# Substitutions in a nanobody modelled against sperm flagellar protein 1

A helical methionine, with acidic and aliphatic side chains nearby, is the landmark of the site examined here on sperm flagellar protein 1 from Culicinae mosquitoes. The binder is a nanobody (VHH). All structures and effects on binding are computed from a model of the interface, not measured.

Target sequence, possibly a single domain: MPNSPYPVLSPEERDTVLQWVHKFKLSSPIKKLSRDMSDGVLVAEIVHQLFPRLVDLHNYTRGFSIARKLDNWETLNRKVFKKLELGLTPEVIHAIASGQPGAVDVVLLEILMRVDTAAERP

Starting nanobody: EVQLVESGGGVVQPGGSLRLSCAASGFTFSTYRMYWYRQAAGIERELIASIYFNGLTIYVDSVKGRFTISRDNSENTMYLQMNSLRAEDTGLYYCAAKGSKQGSGGGPDYWGQGTLVTVSS

Structure prediction before any mutation:
């Protein structure tokens, strides 16, 4: 098993996240979450569909370099995640941008929990 | 001081039912993610069911359809209804909690002491 310094979702949480992600119309197919979402662009597309006022898609450019991936995630953190009361640490951002297995899955679950909170009854 | 106190464990025959409770105090219950874990002898503690502050519930496959997690925010209590119990369900069952302010990932912030469930004929 991986000795990741970062927490990971259970297999069941991961399945829930995968089923949820596939409900969105995205600009490219997802074969592996950790690789395909590492630059943050598909996550920006999901958040744009959920919270259109928080995302201007022109702020997010696909890229393969760690610097471009970090820039996208730092922009997401500033413009989106902090406003959802989900502040990502630099360690988490680096793990996601580096494509570490399971890292982006955790952030996706956090977004999922906040969508239902907007519709939640007391 | 945060406390999580489990109850409702006991000895039951295969196919039987038990309902576990977790009484919570010392934090704002309605904003916490709540979990049930179990631990059989010689095995690592495993997460079996989660209930999130937005009402989402998640189960491991081995309990899906047999166990139901629920919460009552007015009573600061979480429950686990366990039906169709099997010998493999024997173990120590822990209640656990994680606050909404911490980011995703990492283990729970608080743990109960556990309640024992024994399924034997």
């Amino acid at each position: 098993m991986p000795n990741s310094p970062y927490p990971v979702l259970s297999p069941e949480e991961r399945d829930t996240v995968l089923q949820w992600v596939h409900k969105f119309k995205l600009s490219s197919p997802i074969k592996k979450l950790s690789r395909d979402m590492s630059d943050g662009v598909l996550v920006a597309e999901i958040v744009h569909q959920l919270f259109p006022r928080l995302v201007d898609l022109h702020n997010y450019t696909r890229g393969f370099s760690i610097a471009r991936k970090l820039d996208n995630w730092e922009t997401l953190n500033r413009k989106v995640f902090k406003k959802l009361e989900l502040g990502l640490t630099p360690e988490v951002i680096h793990a996601i941008a580096s494509g570490q297995p399971g890292a982006v899955d955790v952030v996706l679950l956090e977004i999922l929990m906040r969508v239902d909170t907007a519709a939640e009854r007391p | 001081e945060v406390q999580l106190v489990e109850s409702g464990g006991g000895v039951v025959q295969p196919g039987g039912s038990l309902r576990l409770s977790c009484a919570a105090s010392g934090f704002t219950f309605s904003t916490y993610r709540m979990y049930w874990y179990r631990q059989a002898a010689g095995i690592e503690r495993e997460l079996i069911a989660s209930i999130y502050f937005n009402g989402l519930t998640i189960y491991v496959d081995s309990v899906k359809g047999r166990f139901t997690i629920s919460r009552d925010n007015s009573e600061n209590t979480m429950y686990l209804q366990m039906n169709s119990l099997r010998a493999e369900d024997t173990g120590l069952y822990y209640c656990a909690a994680k606050g909404s302010k911490q980011g995703s990932g990492g283990g729970p912030d608080y743990w109960g002491q556990g309640t024992l469930v024994t399924v034997s004929s």

Numbering is sequential along each chain and follows no antibody scheme. At the start, binder Arg33 in CDR1 and Tyr52, Phe53 and Asn54 in CDR2 surround the methionine, target Met113. Each round modifies the baseline, the best design so far.

## Round 1: G105A + G106V

Binder Gly105 and Gly106, in CDR3, only graze target Pro7. Replacing both is predicted to destabilize the complex, and the baseline stands. The variant has no reliable binding pose. The loop may need the flexibility of glycine, although the two effects cannot be separated.

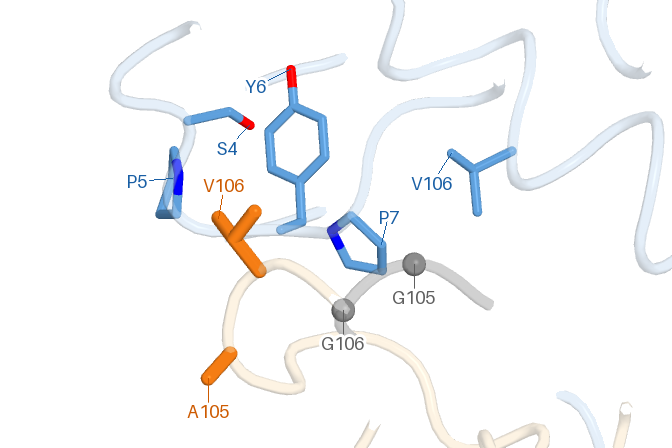
G105A + G106V near target Ser4 to Pro7 and Val106, with old side chains gray, new ones orange and target residues blue. The close-ups each come from a single predicted structure, whose polar contacts are dashed; the text follows the consensus of the predictions, so the two can differ.

## Round 2: F53E + G105L

Binder Phe53 rests against target Met113, while binder Gly105 lies at the edge of target Pro7. The pair is predicted to be deleterious and is dropped. The model cannot place this variant with confidence. A carboxylate is plausibly a poor partner for methionine, and leucine may crowd CDR3.

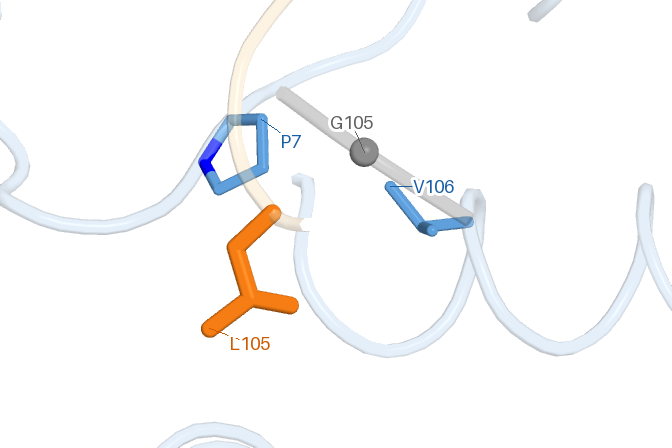
G105L near target Pro7 and Val106, with the variant superimposed on the baseline pose.

## Round 3: F53Y + G106Y

Tyrosines replace binder Phe53, which contacts target Met113, and binder Gly106, which brushes target Pro7. This combination is predicted to be damaging and is not kept. No dependable pose emerges. Tyrosine preserves the ring at position 53, so suspicion falls more on the lost glycine, though neither substitution is tested alone.

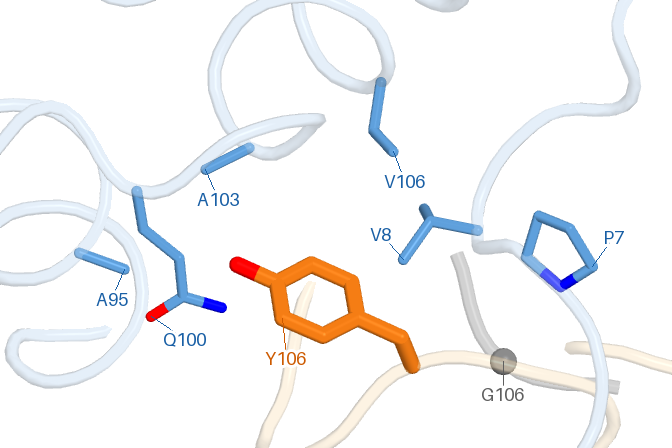
G106Y with target Pro7, Val8, Ala95, Gln100, Ala103 and Val106.

## Round 4: F53K + G106L

Lysine replaces the binder ring lying on target Met113, and leucine replaces the binder glycine skirting target Pro7. The predicted effect is deleterious, leaving the starting design as the baseline. The binding geometry is uncertain, so contacts offer no explanation. Every variant so far removes a CDR3 glycine, which suggests a shared cost.

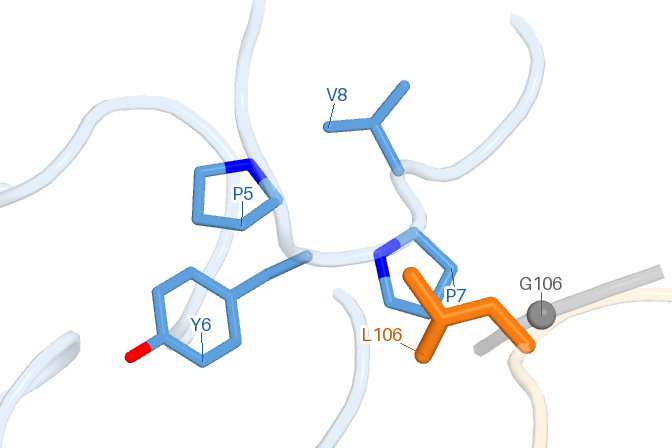
G106L beside target Pro5 to Val8, with the variant overlaid on the baseline pose.

## Round 5: R33T + Q102I

Binder Arg33 forms a salt bridge with target Glu110 and leans on Met113, whereas binder Gln102, in CDR3, has no consistent partner. Together the substitutions are predicted to stabilize the complex, and both enter the baseline.

The pose shifts. Binder Thr33 scarcely reaches target Met113, but binder Ile102 settles among target Leu88, Val92, Val106, Val107 and Glu110. Binder Tyr52, Phe53 and Leu56 gain packing against target Glu13, Arg114 and Thr16, respectively. Covering a largely aliphatic patch probably outweighs the lost salt bridge, although removing arginine may also permit the shift.

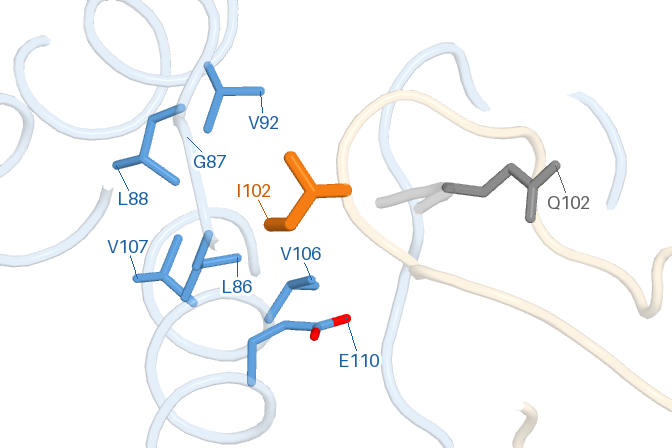
Q102I among target Leu88, Val92, Val106, Val107 and Glu110, with the old binder superimposed on the new pose.

## Round 6: N54S + I102Q

Binder Asn54 hydrogen-bonds to the backbone of target Leu112 and Met113, and binder Ile102 occupies the aliphatic patch. Changing both is predicted to be severely damaging, so the baseline holds. No credible pose results. Serine may be too short for the backbone bonds, and glutamine returns a polar amide to a nonpolar surface.

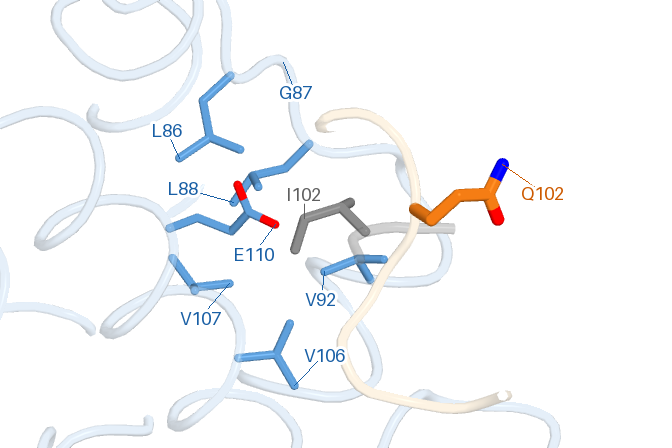
I102Q near target Leu88, Val92, Val106, Val107 and Glu110, with the variant placed on the baseline pose.

## Round 7: N54M

Besides its hydrogen bonds to the target backbone, binder Asn54 packs against target Met113. Methionine here is predicted to destabilize the complex greatly and is rejected. The pose is unresolved, but this single substitution points to a need for the asparagine amide, since a methionine side chain cannot donate hydrogen bonds.

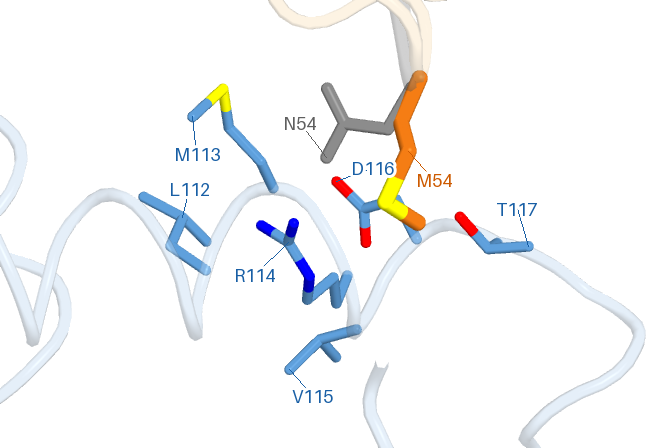
N54M beside target Leu112 to Thr117, with the variant overlaid on the baseline pose.

## Round 8: S100I + I102V

In CDR3, binder Ser100 makes marginal contact with target Glu110, while binder Ile102 spans the patch around target Leu88 and Val92. The variant is predicted to be deleterious and is set aside.

Binder Ile100 only skims target Arg114. Binder Val102 contacts target Leu86 and Glu110 but misses the rest of the patch, and binder Lys101 loses its packing on target Leu109 and its backbone hydrogen bond to Glu110. Valine may be too short to seat the loop, though Ile100 could also disturb it.

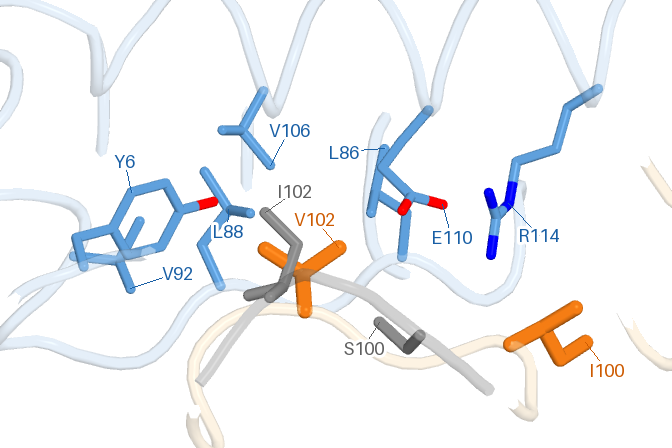
S100I + I102V with target Leu86, Leu88, Val92, Val106, Glu110 and Arg114.

## Round 9: K101Q

Binder Lys101 lies against target Leu9 and Leu109, forms a salt bridge with Glu13 and bonds through its backbone to Glu110. Glutamine is predicted to be advantageous and is carried forward.

Binder Gln101 keeps the backbone bond and now packs against target Pro7 and Glu110. Binder Gly103 and Ser104 gain main-chain hydrogen bonds with target Pro5. The salt bridge thus appears dispensable, perhaps because a neutral side chain is easier to bury among nonpolar residues.

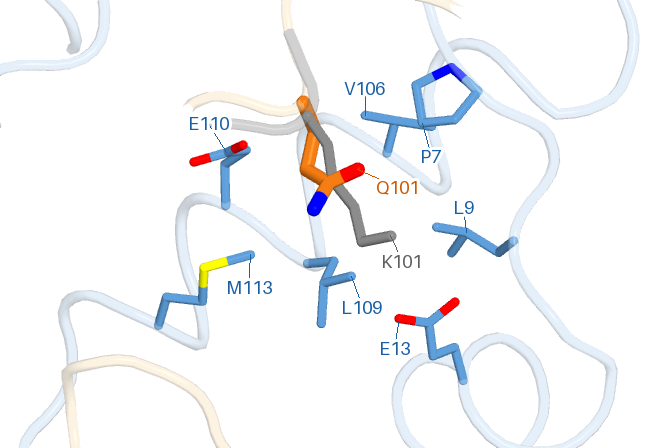
K101Q with target Pro7, Leu9, Glu13, Leu109 and Glu110.

## Round 10: Y52R + G103I

Binder Tyr52 hydrogen-bonds to target Glu13 and packs against it, Leu109 and Met113, while binder Gly103 pairs with the backbone of target Pro5. The substitutions are predicted to be strongly deleterious, and neither is retained. The model finds no convincing pose. Arginine might complement the glutamate yet fail to replace the ring's packing, and isoleucine may strain the loop.

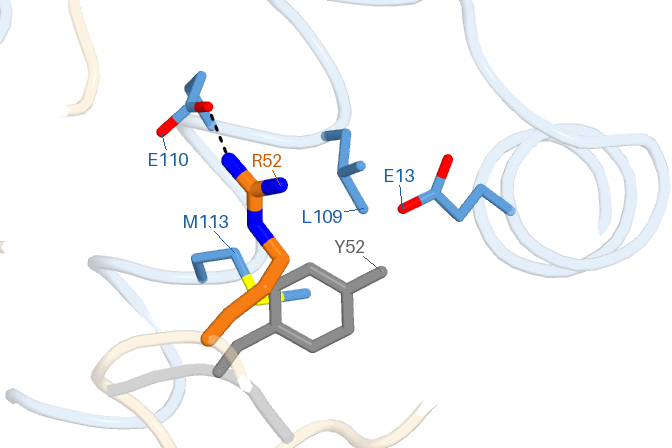
Y52R with target Glu13, Leu109, Glu110 and Met113.

## Round 11: Q101L + S104T

Binder Gln101 contacts target Pro7 and Glu110, and binder Ser104 shares a main-chain hydrogen bond with target Pro5. This pair is predicted to stabilize the complex substantially and becomes the baseline.

Binder Leu101 retains the earlier contacts, including the backbone bond, and adds target Val106, Leu109 and Met113. Binder Thr104 bonds as serine does. The wider hydrophobic contact makes leucine a plausible source of the gain, but the substitutions are not tested separately.

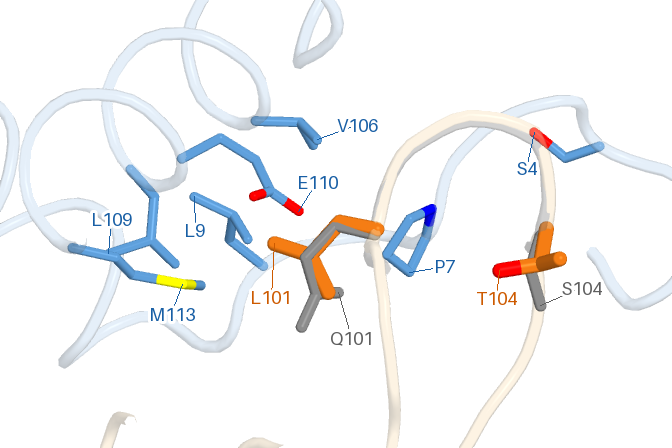
Q101L + S104T with target Ser4, Pro7, Val106, Leu109, Glu110 and Met113.

## Round 12: T104L

Binder Thr104 meets target Pro5 backbone to backbone. Leucine is predicted to be highly damaging, so threonine stays. Binder Leu104 loses the hydrogen bond and only brushes target Ser4 and Pro5. Because serine and threonine both support that bond, a small polar side chain probably helps position the main chain.

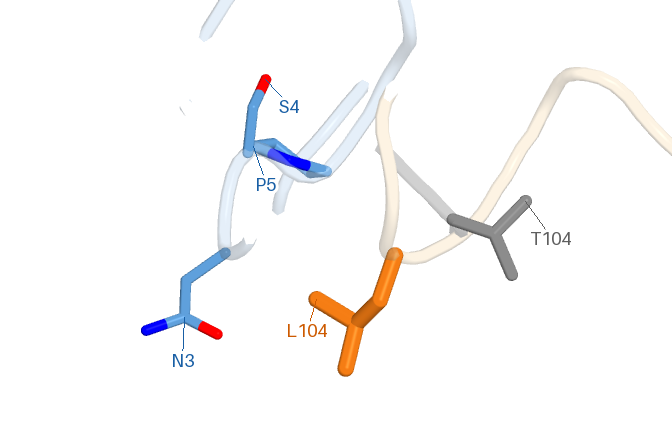
T104L beside target Asn3, Ser4 and Pro5.

## Round 13: I102T + G106A

Binder Ile102 now sits on target Leu88, Val92 and Glu110, and binder Gly106 has only glancing contact with target Pro7. A large destabilization is predicted, and the baseline is unchanged.

Binder Thr102 contacts target Val106 and Glu110 but leaves Leu88 and Val92, while binder Ala106 reaches target Pro2. Binder Leu101 loses target Pro7 and Val106, and binder Gly103 loses its bond to target Pro5. A smaller, more polar anchor, the missing glycine or both may unseat CDR3.

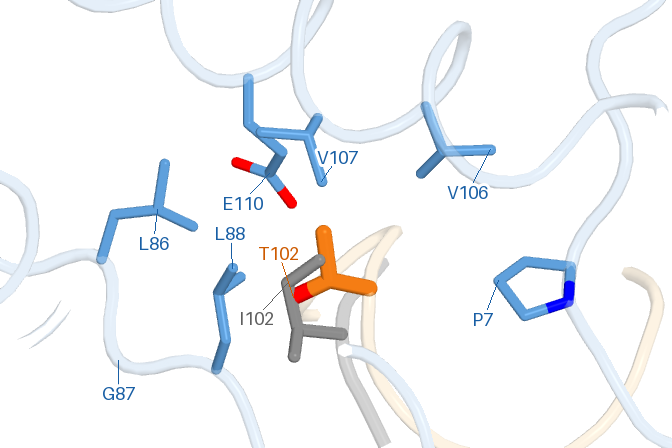
I102T with target Pro7, Leu88, Val106, Val107 and Glu110.

## Round 14: S50R + L101K

Binder Ser50, in CDR2, has no persistent target contact, whereas binder Leu101 bridges target Pro7 and the helix carrying Met113. The two basic residues are predicted to be very deleterious and are discarded. The variant lacks a trustworthy pose. Lysine probably restores an unfavorable charge in nonpolar surroundings, and arginine may add crowding.

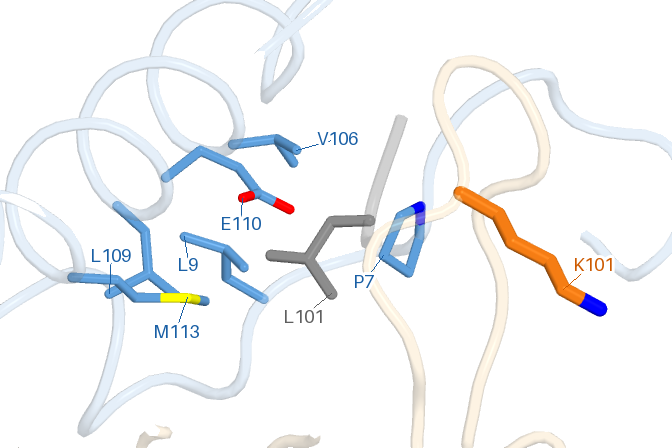
L101K near target Pro7, Val106, Leu109, Glu110 and Met113, with the variant superimposed on the baseline pose.

## Round 15: N54H + I58E

Binder Asn54 bonds to the backbone of target Leu112 and Met113, and binder Ile58, also in CDR2, lies across target Glu12, Glu13 and Thr16. Replacing them is predicted to destabilize the complex sharply, so the baseline remains. No pose is well defined. Histidine may not reproduce the amide's geometry, and glutamate would probably be repelled by the acidic target residues.

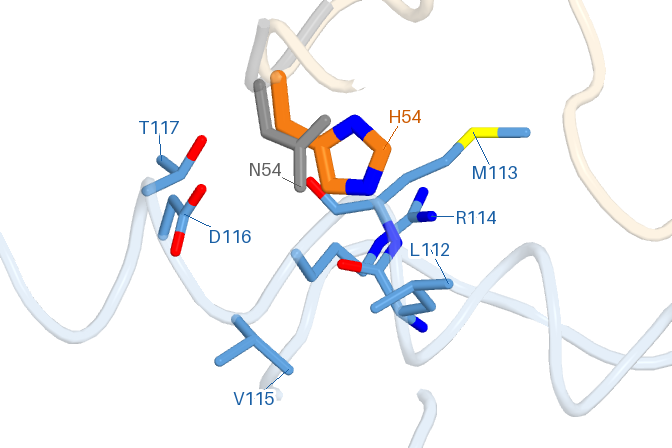
N54H beside target Leu112 to Thr117, with the variant placed on the baseline pose.

## R33T + K101L + Q102I + S104T

The round 11 variant ranks highest in the series. Its interface is modelled with confidence, and it is predicted to form a far more stable complex than the starting design.

Final nanobody: EVQLVESGGGVVQPGGSLRLSCAASGFTFSTYTMYWYRQAAGIERELIASIYFNGLTIYVDSVKGRFTISRDNSENTMYLQMNSLRAEDTGLYYCAAKGSLIGTGGGPDYWGQGTLVTVSS

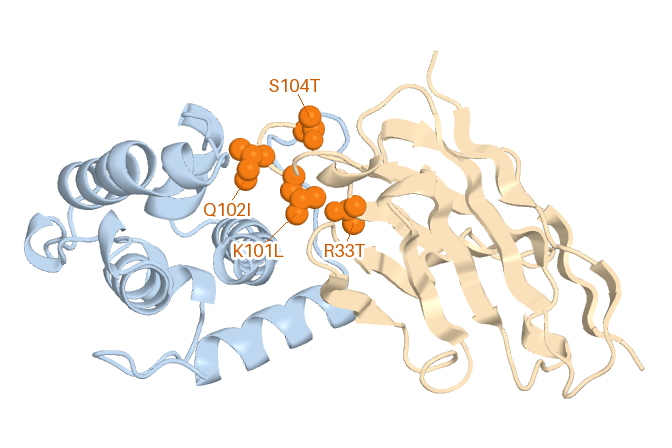
The whole final complex, with the target pale blue, the binder pale orange and side chains that differ from the start as orange spheres.

## What the predictions favor

In CDR3, the predictions favor aliphatic anchors: leucine at binder position 101, between target Pro7 and the Met113 helix, and isoleucine at 102, against target Leu88 and Val92. Binder residues 103 to 105 then hydrogen-bond to the backbone of target Ser4 and Pro5. This stretch fares best with a small hydroxyl-bearing residue at 104 and glycines at 103, 105 and 106, although the glycines are only replaced alongside other substitutions.

In CDR2, the favored design keeps aromatic Tyr52 and Phe53 against target Met113, with the tyrosine also bonding to target Glu13, and the Asn54 amide on the target backbone. Binder Leu56, Ile58 and framework Val60 add aliphatic packing along the target helix bearing Glu12 and Thr16.

The predictions argue against lysine at binder position 101, shorter or polar residues at 102, a bulky residue at 104, replacement of Asn54 and, less certainly, an acid at 58. Despite the site's glutamates, they favor nonpolar packing and hydrogen bonds involving the backbone over salt bridges.